Designing a nanobody against the CcrM RAMA domain

The target is the RAMA domain of the DNA methyltransferase CcrM from Brucella abortus biovar 1: LGKAELTVMTGKRAEPRVAFTSVMEAGLLRPGTVLCDERRRFAAIVRADGTLTANGEAGSIHRIGARVQGFDACNGWTFWHFEENGVLKPIDALRKIIREQMA

The starting nanobody, numbered sequentially along its chain, is: DVQLVESGGGLVQPGGSLRLSCAASGFTFSNSHMGWFRQAPGKEREFIGAILSRYGSTFYAISEKGRFTISRDNSKNTLYLQMNSLRPEDTAVYYCAKLANIGRLDTGGYEYWGQGTLVTVSS

In silico complex, binder last:
Amino acid sequence: LGKAELTVMTGKRAEPRVAFTSVMEAGLLRPGTVLCDERRRFAAIVRADGTLTANGEAGSIHRIGARVQGFDACNGWTFWHFEENGVLKPIDALRKIIREQMA
Amino acid sequence: DVQLVESGGGLVQPGGSLRLSCAASGFTFSNSHMGWFRQAPGKEREFIGAILSRYGSTFYAISEKGRFTISRDNSKNTLYLQMNSLRPEDTAVYYCAKLANIGRLDTGGYEYWGQGTLVTVSS
């Protein structure tokens, strides 16, 4: 039986969960990288253990994103951005790279 | 005592360039995150950009991208702002500032400020 092509046309039907540490383990962000929001109002530093540091506090991308804004919750994947060749991109773009590799 | 002293301001024609310096003392400069701000007459102090201590990473306000460059010389405890293609709307008092902790990049995140140096862009 040959390898029949069963293409899922949407590509997002059952997206796997990806921890932020997986992005770092893949070498897509390294410790010491600075992340910021889209408007460059806030920033945090990536730590080797996969947490962010801001205002003397360490925590997940979600917790630190909420804390710098004064909110209870934050989607850190869409809030935090990295700079590539002068262009800000949400770190969710790096998660999508990992998902493609898992496929 | 922490001191930040800006210099290099002055009168420059539109299209010209100017390099501002900020001499720092009273703290370990190489471990500090630093920023540049400006304040035009009648306006609030505006973020230009920042340079971080460890890797020298820089961030710029989107409106100033491409014309201004922030650099530092840790051996001289000096922060620099290179300004190119200056326009009359760049007329302002320019301030350097020491960031307390990474977090907020607006004025509320900075704990020490210089007294400023005036840049006037006029024909």

All structures and outcomes here are computed predictions, not laboratory measurements.

The first design changes binder Leu52 to Val, Thr58 to Lys and Gly103 to Tyr. Leu52 rests on target Val34, Thr58 has no steady partner, and Gly103 in CDR3 shares a backbone hydrogen bond with target Ala43. Does this variant lose affinity?

Prediction: Yes, affinity is lost, and the binder has no reliable placement. A ring may not fit where the backbones meet, though any of the mutations could be responsible. The starting sequence remains the baseline.

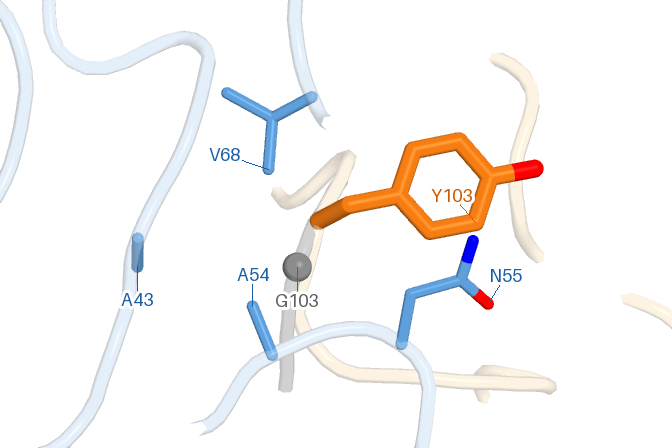
Gly103 to Tyr with target Ala43, Ala54, Asn55 and Val68; close-ups show the old side chain gray, the new one orange and target residues blue. These views use one predicted model apiece and draw its polar contacts as dashes; the discussion ignores those that don't recur across predictions.

Binder Asp106 grazes target Arg41. What is the expected outcome of Asp106 to Gly?

Prediction: Binding is likely impaired, and the pose becomes uncertain. Glycine removes a negative charge near the arginine and may also loosen CDR3.

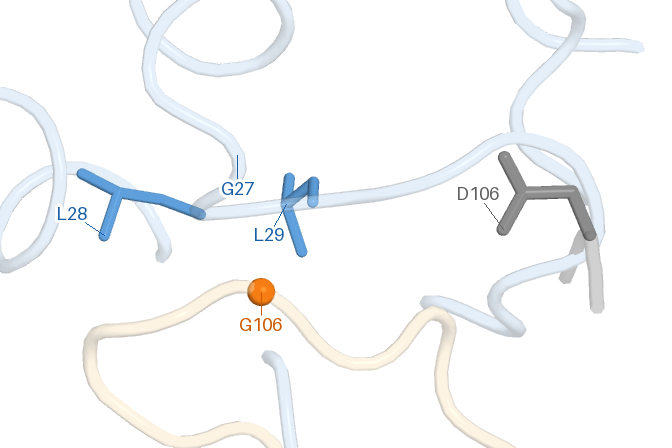
Asp106 to Gly, with the old binder overlaid on the new pose near target Gly27, Leu28 and Leu29.

Binder Asn101 lies against target Asn55, while Leu105 touches target Phe42 and Ala43 and pairs backbones with Arg41. In what direction, if any, would Asn101 to His with Leu105 to Met move binding?

Prediction: Sharply upward, making this the baseline. His101 adds target Gly56, Met105 keeps leucine's contacts and also packs against target Arg41, and binder Phe59 gains target Ala43. The longer, flexible methionine may follow this surface better, but this design cannot separate the two mutations.

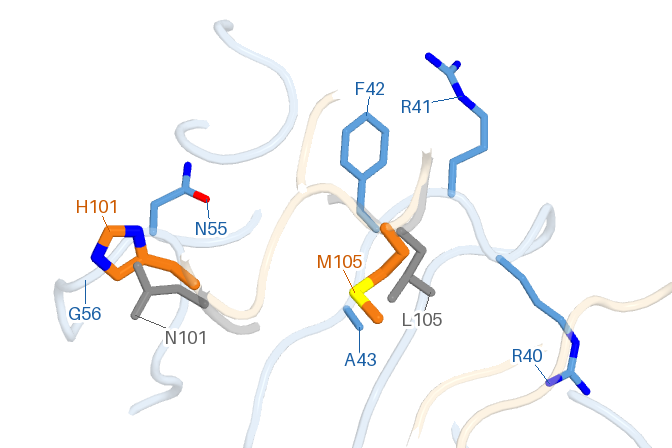
Leu105 to Met and Asn101 to His, with target Arg40 through Ala43, Asn55 and Gly56.

Next come Tyr55 to His, Phe59 to Tyr and Arg104 to Phe. Tyr55 touches target Gly32, Phe59 covers target Cys36, Arg40 and Ala43, and Arg104 skims target Arg41, Phe42 and Asn55. How does this variant fare?

Prediction: It fares far worse, with no dependable pose to show which mutation does the damage.

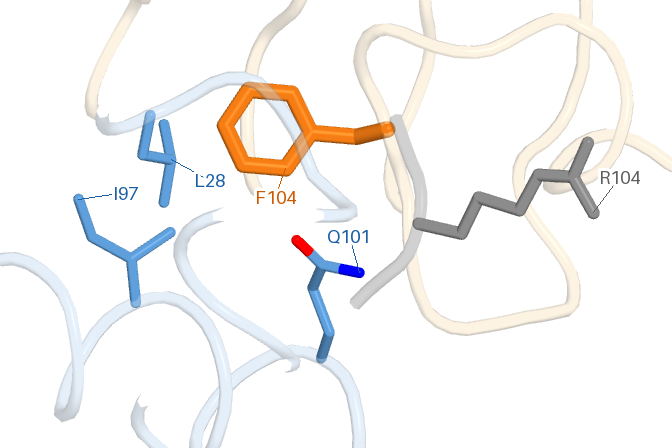
Arg104 to Phe, with the old binder overlaid on the new pose near target Leu28, Ile97 and Gln101.

Binder His33 and Ala100 have no steady partners, while Tyr55 meets target Gly32. Does combining His33 to Phe, Tyr55 to Gly and Ala100 to Lys lose affinity?

Prediction: No, it gains affinity, and all three join the baseline. Phe33 in CDR1 reaches target Ile45, binder Ile102 adds target Ala54, and Gly55 and Lys100 make no lasting contact. The added hydrophobic packing is a plausible cause, though it is not isolated.

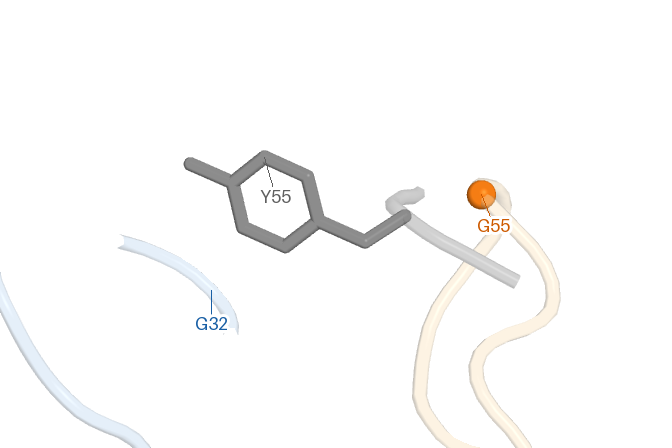
Tyr55 to Gly, with target Gly32.

Binder Ser53 lacks a steady contact, His101 touches target Asn55 and Gly56, and Met105 lies along target Arg41 through Ala43. What should we expect from Ser53 to Gly, His101 to Ser and Met105 to Leu?

Prediction: Binding is likely much impaired. Ser101 only brushes its partners, and although Leu105 keeps methionine's contacts, binder Phe59 loses target Cys36, Arg40 and Ala43. Shorter side chains may support the interface less well.

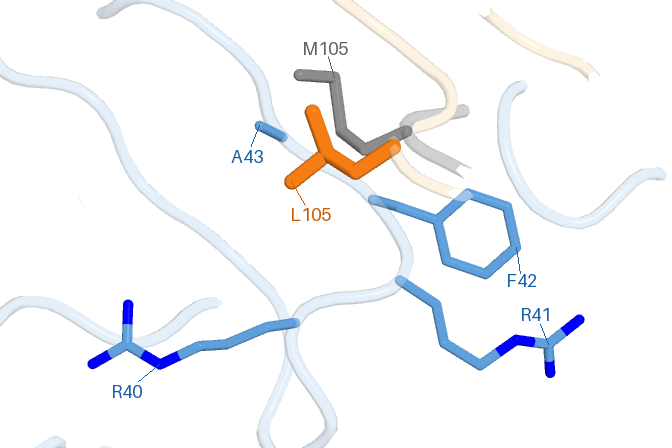
Met105 to Leu, with target Arg40 through Ala43.

In the baseline, Asp106 forms a salt bridge with target Arg41, and His101 sits on target Asn55 and Gly56. Which way, if any, would His101 to Asp with Asp106 to Asn move binding?

Prediction: It stays about level. Asp101 keeps only target Asn55, Asn106 just grazes target Arg41, and nearby packing shifts. The salt bridge appears dispensable, so the earlier cost of glycine may owe more to flexibility than to charge.

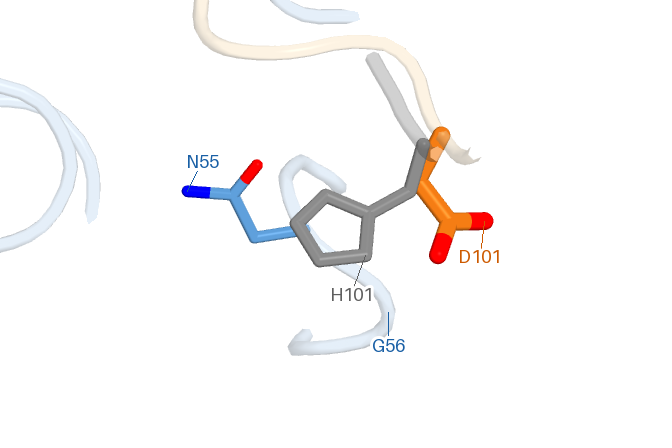
His101 to Asp, with target Asn55 and Gly56.

How does His101 to Asp fare alone, at the same spot on target Asn55 and Gly56?

Prediction: It fares about equally. Asp101 rests on target Asn55 and hydrogen bonds to the backbone of Gly56, perhaps making up for the lost ring.

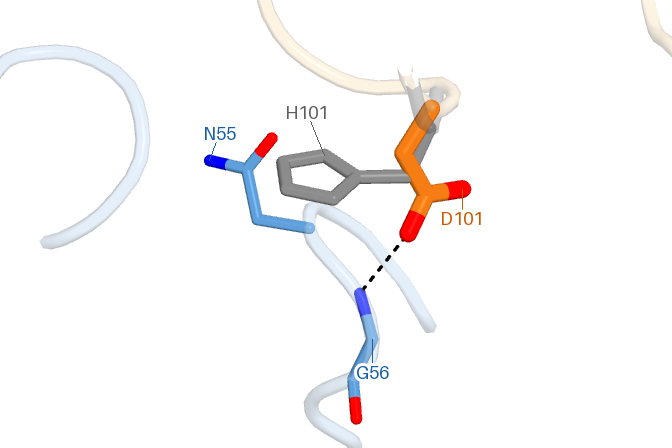
His101 to Asp, beside target Asn55 and Gly56.

Binder Tyr110 makes no consistent target contact. Does Tyr110 to Phe lose affinity?

Prediction: No, affinity is preserved. A few contacts shift elsewhere, but Phe110 also stays off the target, so the hydroxyl probably contributes little.

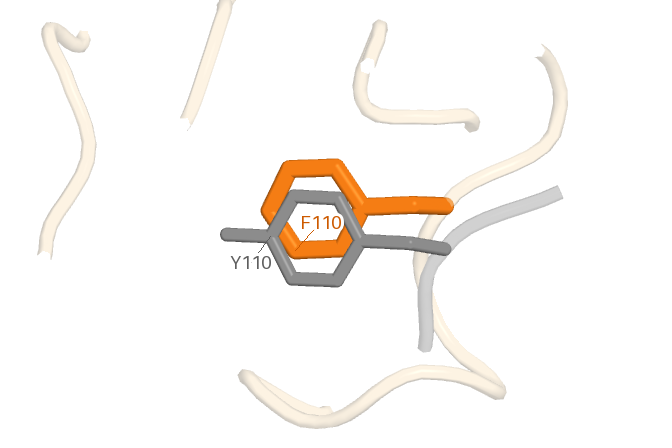
Tyr110 to Phe, with no target residue close enough to draw.

Binder Ile102 nestles among target Ala43, Ala44, Ile45 and Ala54 and pairs backbones with Asn55. Phe59 covers target Cys36, Arg40 and Ala43, and Met105 follows target Arg41 through Ala43. What is expected of Phe59 to Tyr, Ile102 to Trp and Met105 to Tyr?

Prediction: Binding is likely severely impaired, and no convincing pose emerges. Enlarging three packed side chains at once may overcrowd the site.

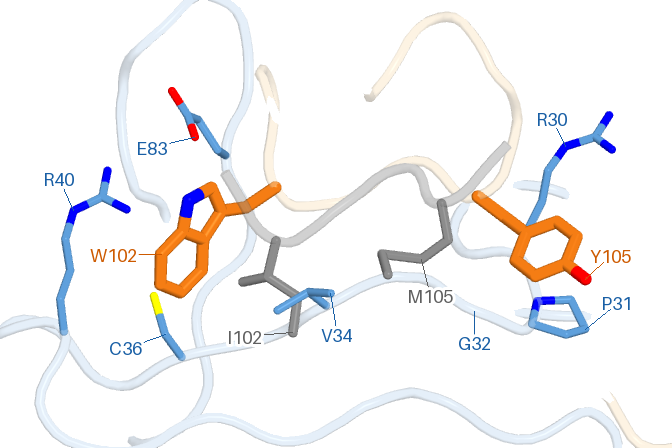
Ile102 to Trp and Met105 to Tyr, with the old binder overlaid on the new pose near target residues including Val34, Cys36 and Arg40.

Binder Phe33 touches target Ile45, His101 meets target Asn55 and Gly56, and Gly103 bonds to target Ala43. Where would Phe33 to Leu, His101 to Arg and Gly103 to Ser take binding?

Prediction: Steeply downward, leaving the placement uncertain. Even serine may be too large at position 103, although the other mutations could share the blame.

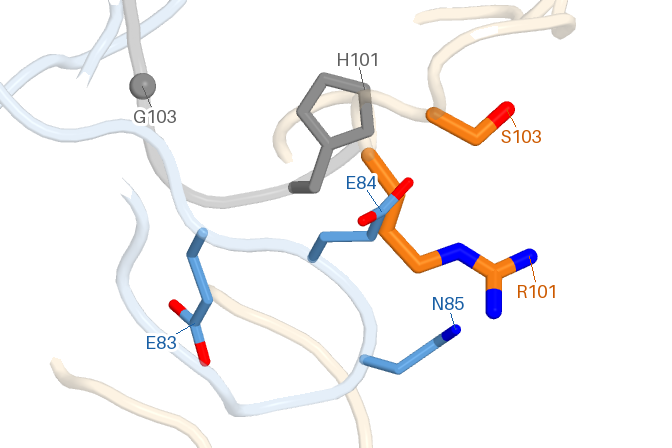
Gly103 to Ser and His101 to Arg, with the old binder overlaid on the new pose near target Glu83, Glu84 and Asn85.

Binder Leu99 in CDR3 has no steady target partner. How does Leu99 to Met fare?

Prediction: It fares slightly better and becomes the baseline. Met99 has no partner either, and binder Tyr60 loses its backbone hydrogen bond to target Arg40, so the contacts do not explain the gain.

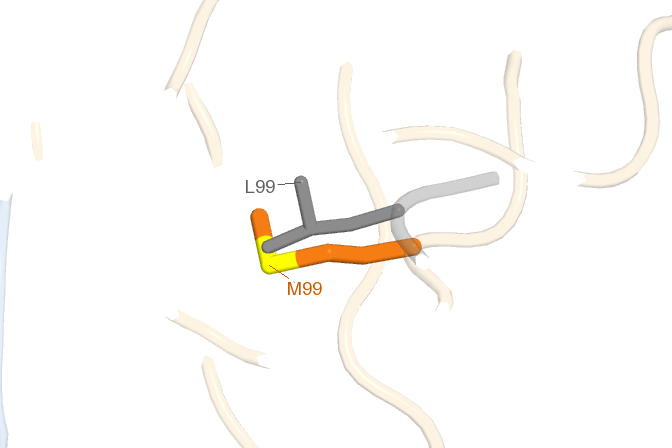
Leu99 to Met, with no target residue close enough to draw.

Binder Met105 still lies along target Arg41, Phe42 and Ala43. Does Met105 to Leu alone lose affinity?

Prediction: Yes, affinity is lost. Leucine keeps the same partners and polar contacts appear elsewhere, but binder Phe33 loses target Ile45 and binder Ile102 loses target Ala54. Unbranched methionine may let the whole hydrophobic face seat better.

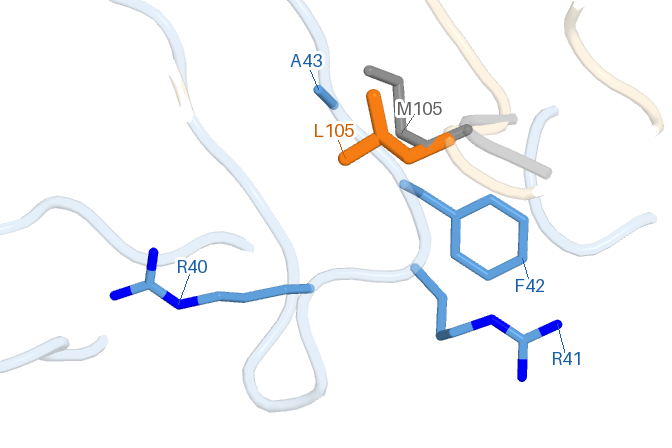
Met105 to Leu, beside target Arg40 through Ala43.

Binder Ser57 has no regular contact, whereas Ile102 sits among target Ala43, Ala44, Ile45 and Ala54. What is the expected result of Ser57 to Ala with Ile102 to Thr?

Prediction: Binding is likely far weaker. Thr102 keeps the backbone bond to target Asn55 and adds a hydrogen bond to the backbone of Thr53, but of the four packing partners only Ile45 remains. A polar bond seems a poor trade for that nonpolar contact.

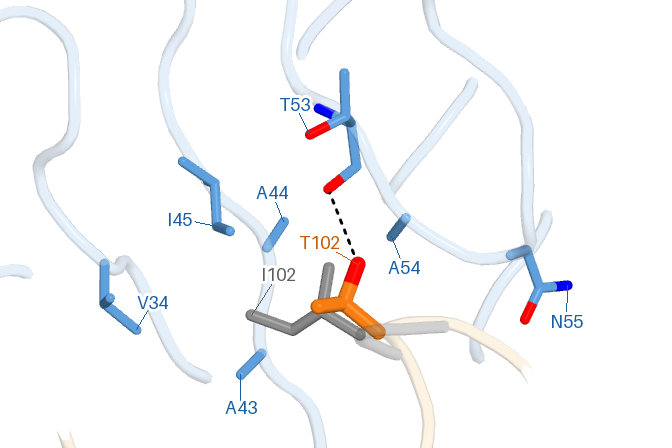
Ile102 to Thr, with target Val34, Ala43 through Ile45 and Thr53 through Asn55.

Binder His101 touches target Asn55 and Gly56, while Gly103 and Met105 hold the target backbone at Ala43 and Arg41. In what direction would His101 to Asn, Gly103 to Asn and Met105 to Tyr move binding, if at all?

Prediction: Far downward, without a trustworthy pose. The starting binder accommodates Asn101, so added bulk at 103 or 105 is the likelier cause.

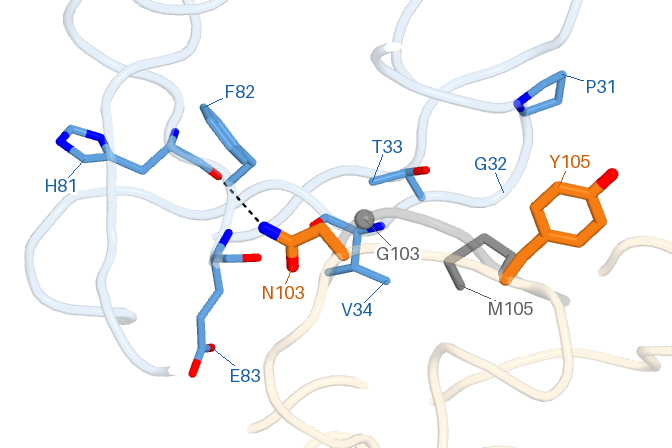
Gly103 to Asn and Met105 to Tyr, with the old binder overlaid on the new pose near target Pro31 through Val34 and His81 through Glu83.

Binder Gly103 meets target Ala43 backbone to backbone. How does Gly103 to Phe fare by itself?

Prediction: It fares far worse and cannot be placed reliably. The close approach of the backbones probably needs glycine's small size or unusual flexibility, which fits every replacement tried here.

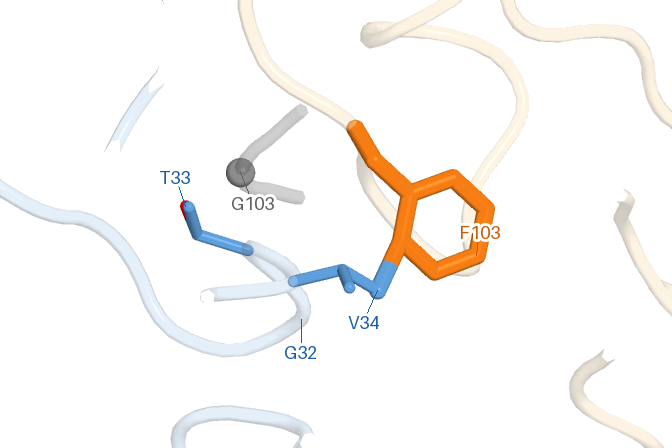
Gly103 to Phe, with the old binder overlaid on the new pose near target Gly32, Thr33 and Val34.

Binder Phe33, Ile102 and Met105 together cover target Arg41 through Ile45 and Ala54. Does combining Phe33 to Leu, Ile102 to Glu and Met105 to Tyr lose affinity?

Prediction: Yes, a great deal, and no clear pose remains. A charge on the nonpolar patch is one plausible cause among the three mutations.

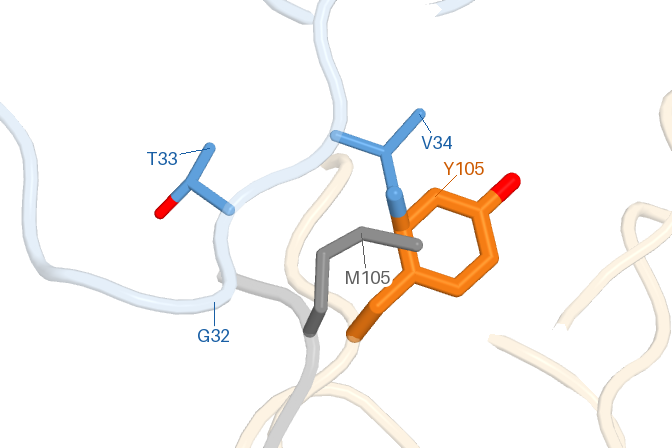
Met105 to Tyr, with the old binder overlaid on the new pose near target Gly32, Thr33 and Val34.

What should we expect from Ile102 to Asp alone, replacing the side chain that rests on target Ala43, Ala44, Ile45 and Ala54?

Prediction: Binding is likely greatly impaired. Asp102 only skims target Ala54, Asn55 and Val68, its backbone bond is gone, and binder Phe33 leaves target Ile45. This patch probably offers a carboxylate little in return for shedding water.

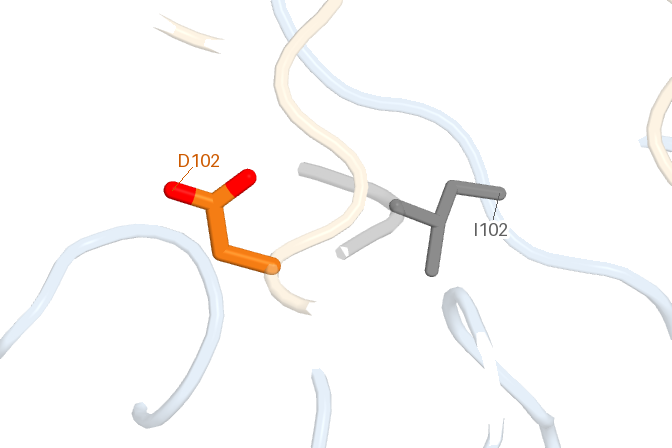
Ile102 to Asp, with the old binder overlaid on the new pose and no target residue close enough to draw.

Binder Ser57 has no steady partner, and His101 touches target Asn55 and Gly56. Which way, if any, would Ser57 to Ala with His101 to Asp move binding?

Prediction: It stays roughly put, with Asp101 keeping both partners. Tolerance of Ala57 here suggests that Thr102 causes the loss when those two are paired.

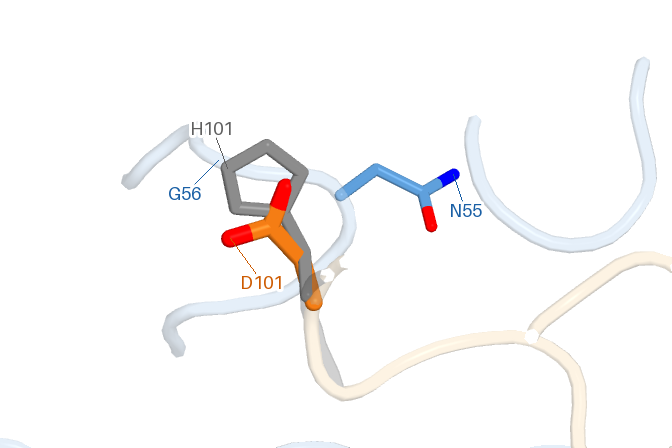
His101 to Asp, with target Asn55 and Gly56.

The best design overall carries His33 to Phe, Tyr55 to Gly, Leu99 to Met, Ala100 to Lys, Asn101 to His and Leu105 to Met. It is predicted to bind far better than the start, with moderate confidence in the modelled interface. Its sequence is: DVQLVESGGGLVQPGGSLRLSCAASGFTFSNSFMGWFRQAPGKEREFIGAILSRGGSTFYAISEKGRFTISRDNSKNTLYLQMNSLRPEDTAVYYCAKMKHIGRMDTGGYEYWGQGTLVTVSS

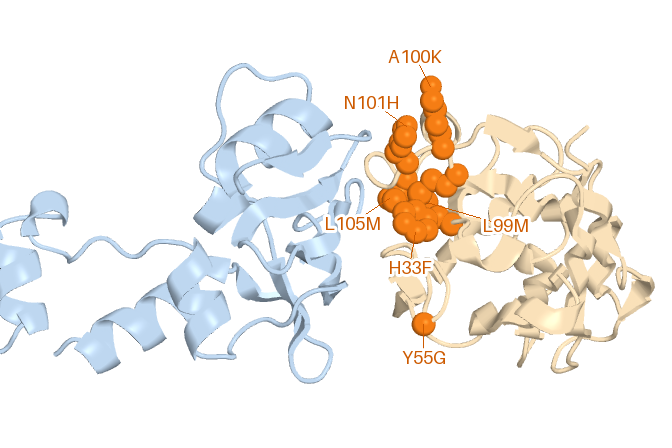
The final complex, with the target pale blue, the binder pale orange and side chains that differ from the start as orange spheres.

The predictions favor a CDR3 that pairs backbones with the target, joining binder positions 102, 103 and 105 to target Asn55, Ala43 and Arg41. They prefer hydrophobic isoleucine at 102 for the target's patch of alanines and Ile45, glycine at 103, and flexible methionine over leucine at 105. Around this core, binder Phe33 rests on target Ile45, Leu52 on target Val34, and Phe59 on target Cys36, Arg40 and Ala43, though none of these three is tested alone.

Binder position 101 accepts His or Asp, and 106 appears to accept Asn as well as Asp. The predictions argue against charge at 102, bulk at 103 and glycine at 106. Designs with Thr or Trp at 102, smaller side chains at 103 or Tyr at 105 also do poorly, though always alongside other mutations. Where a design trades the central hydrophobic packing for new polar contacts, predicted binding falls.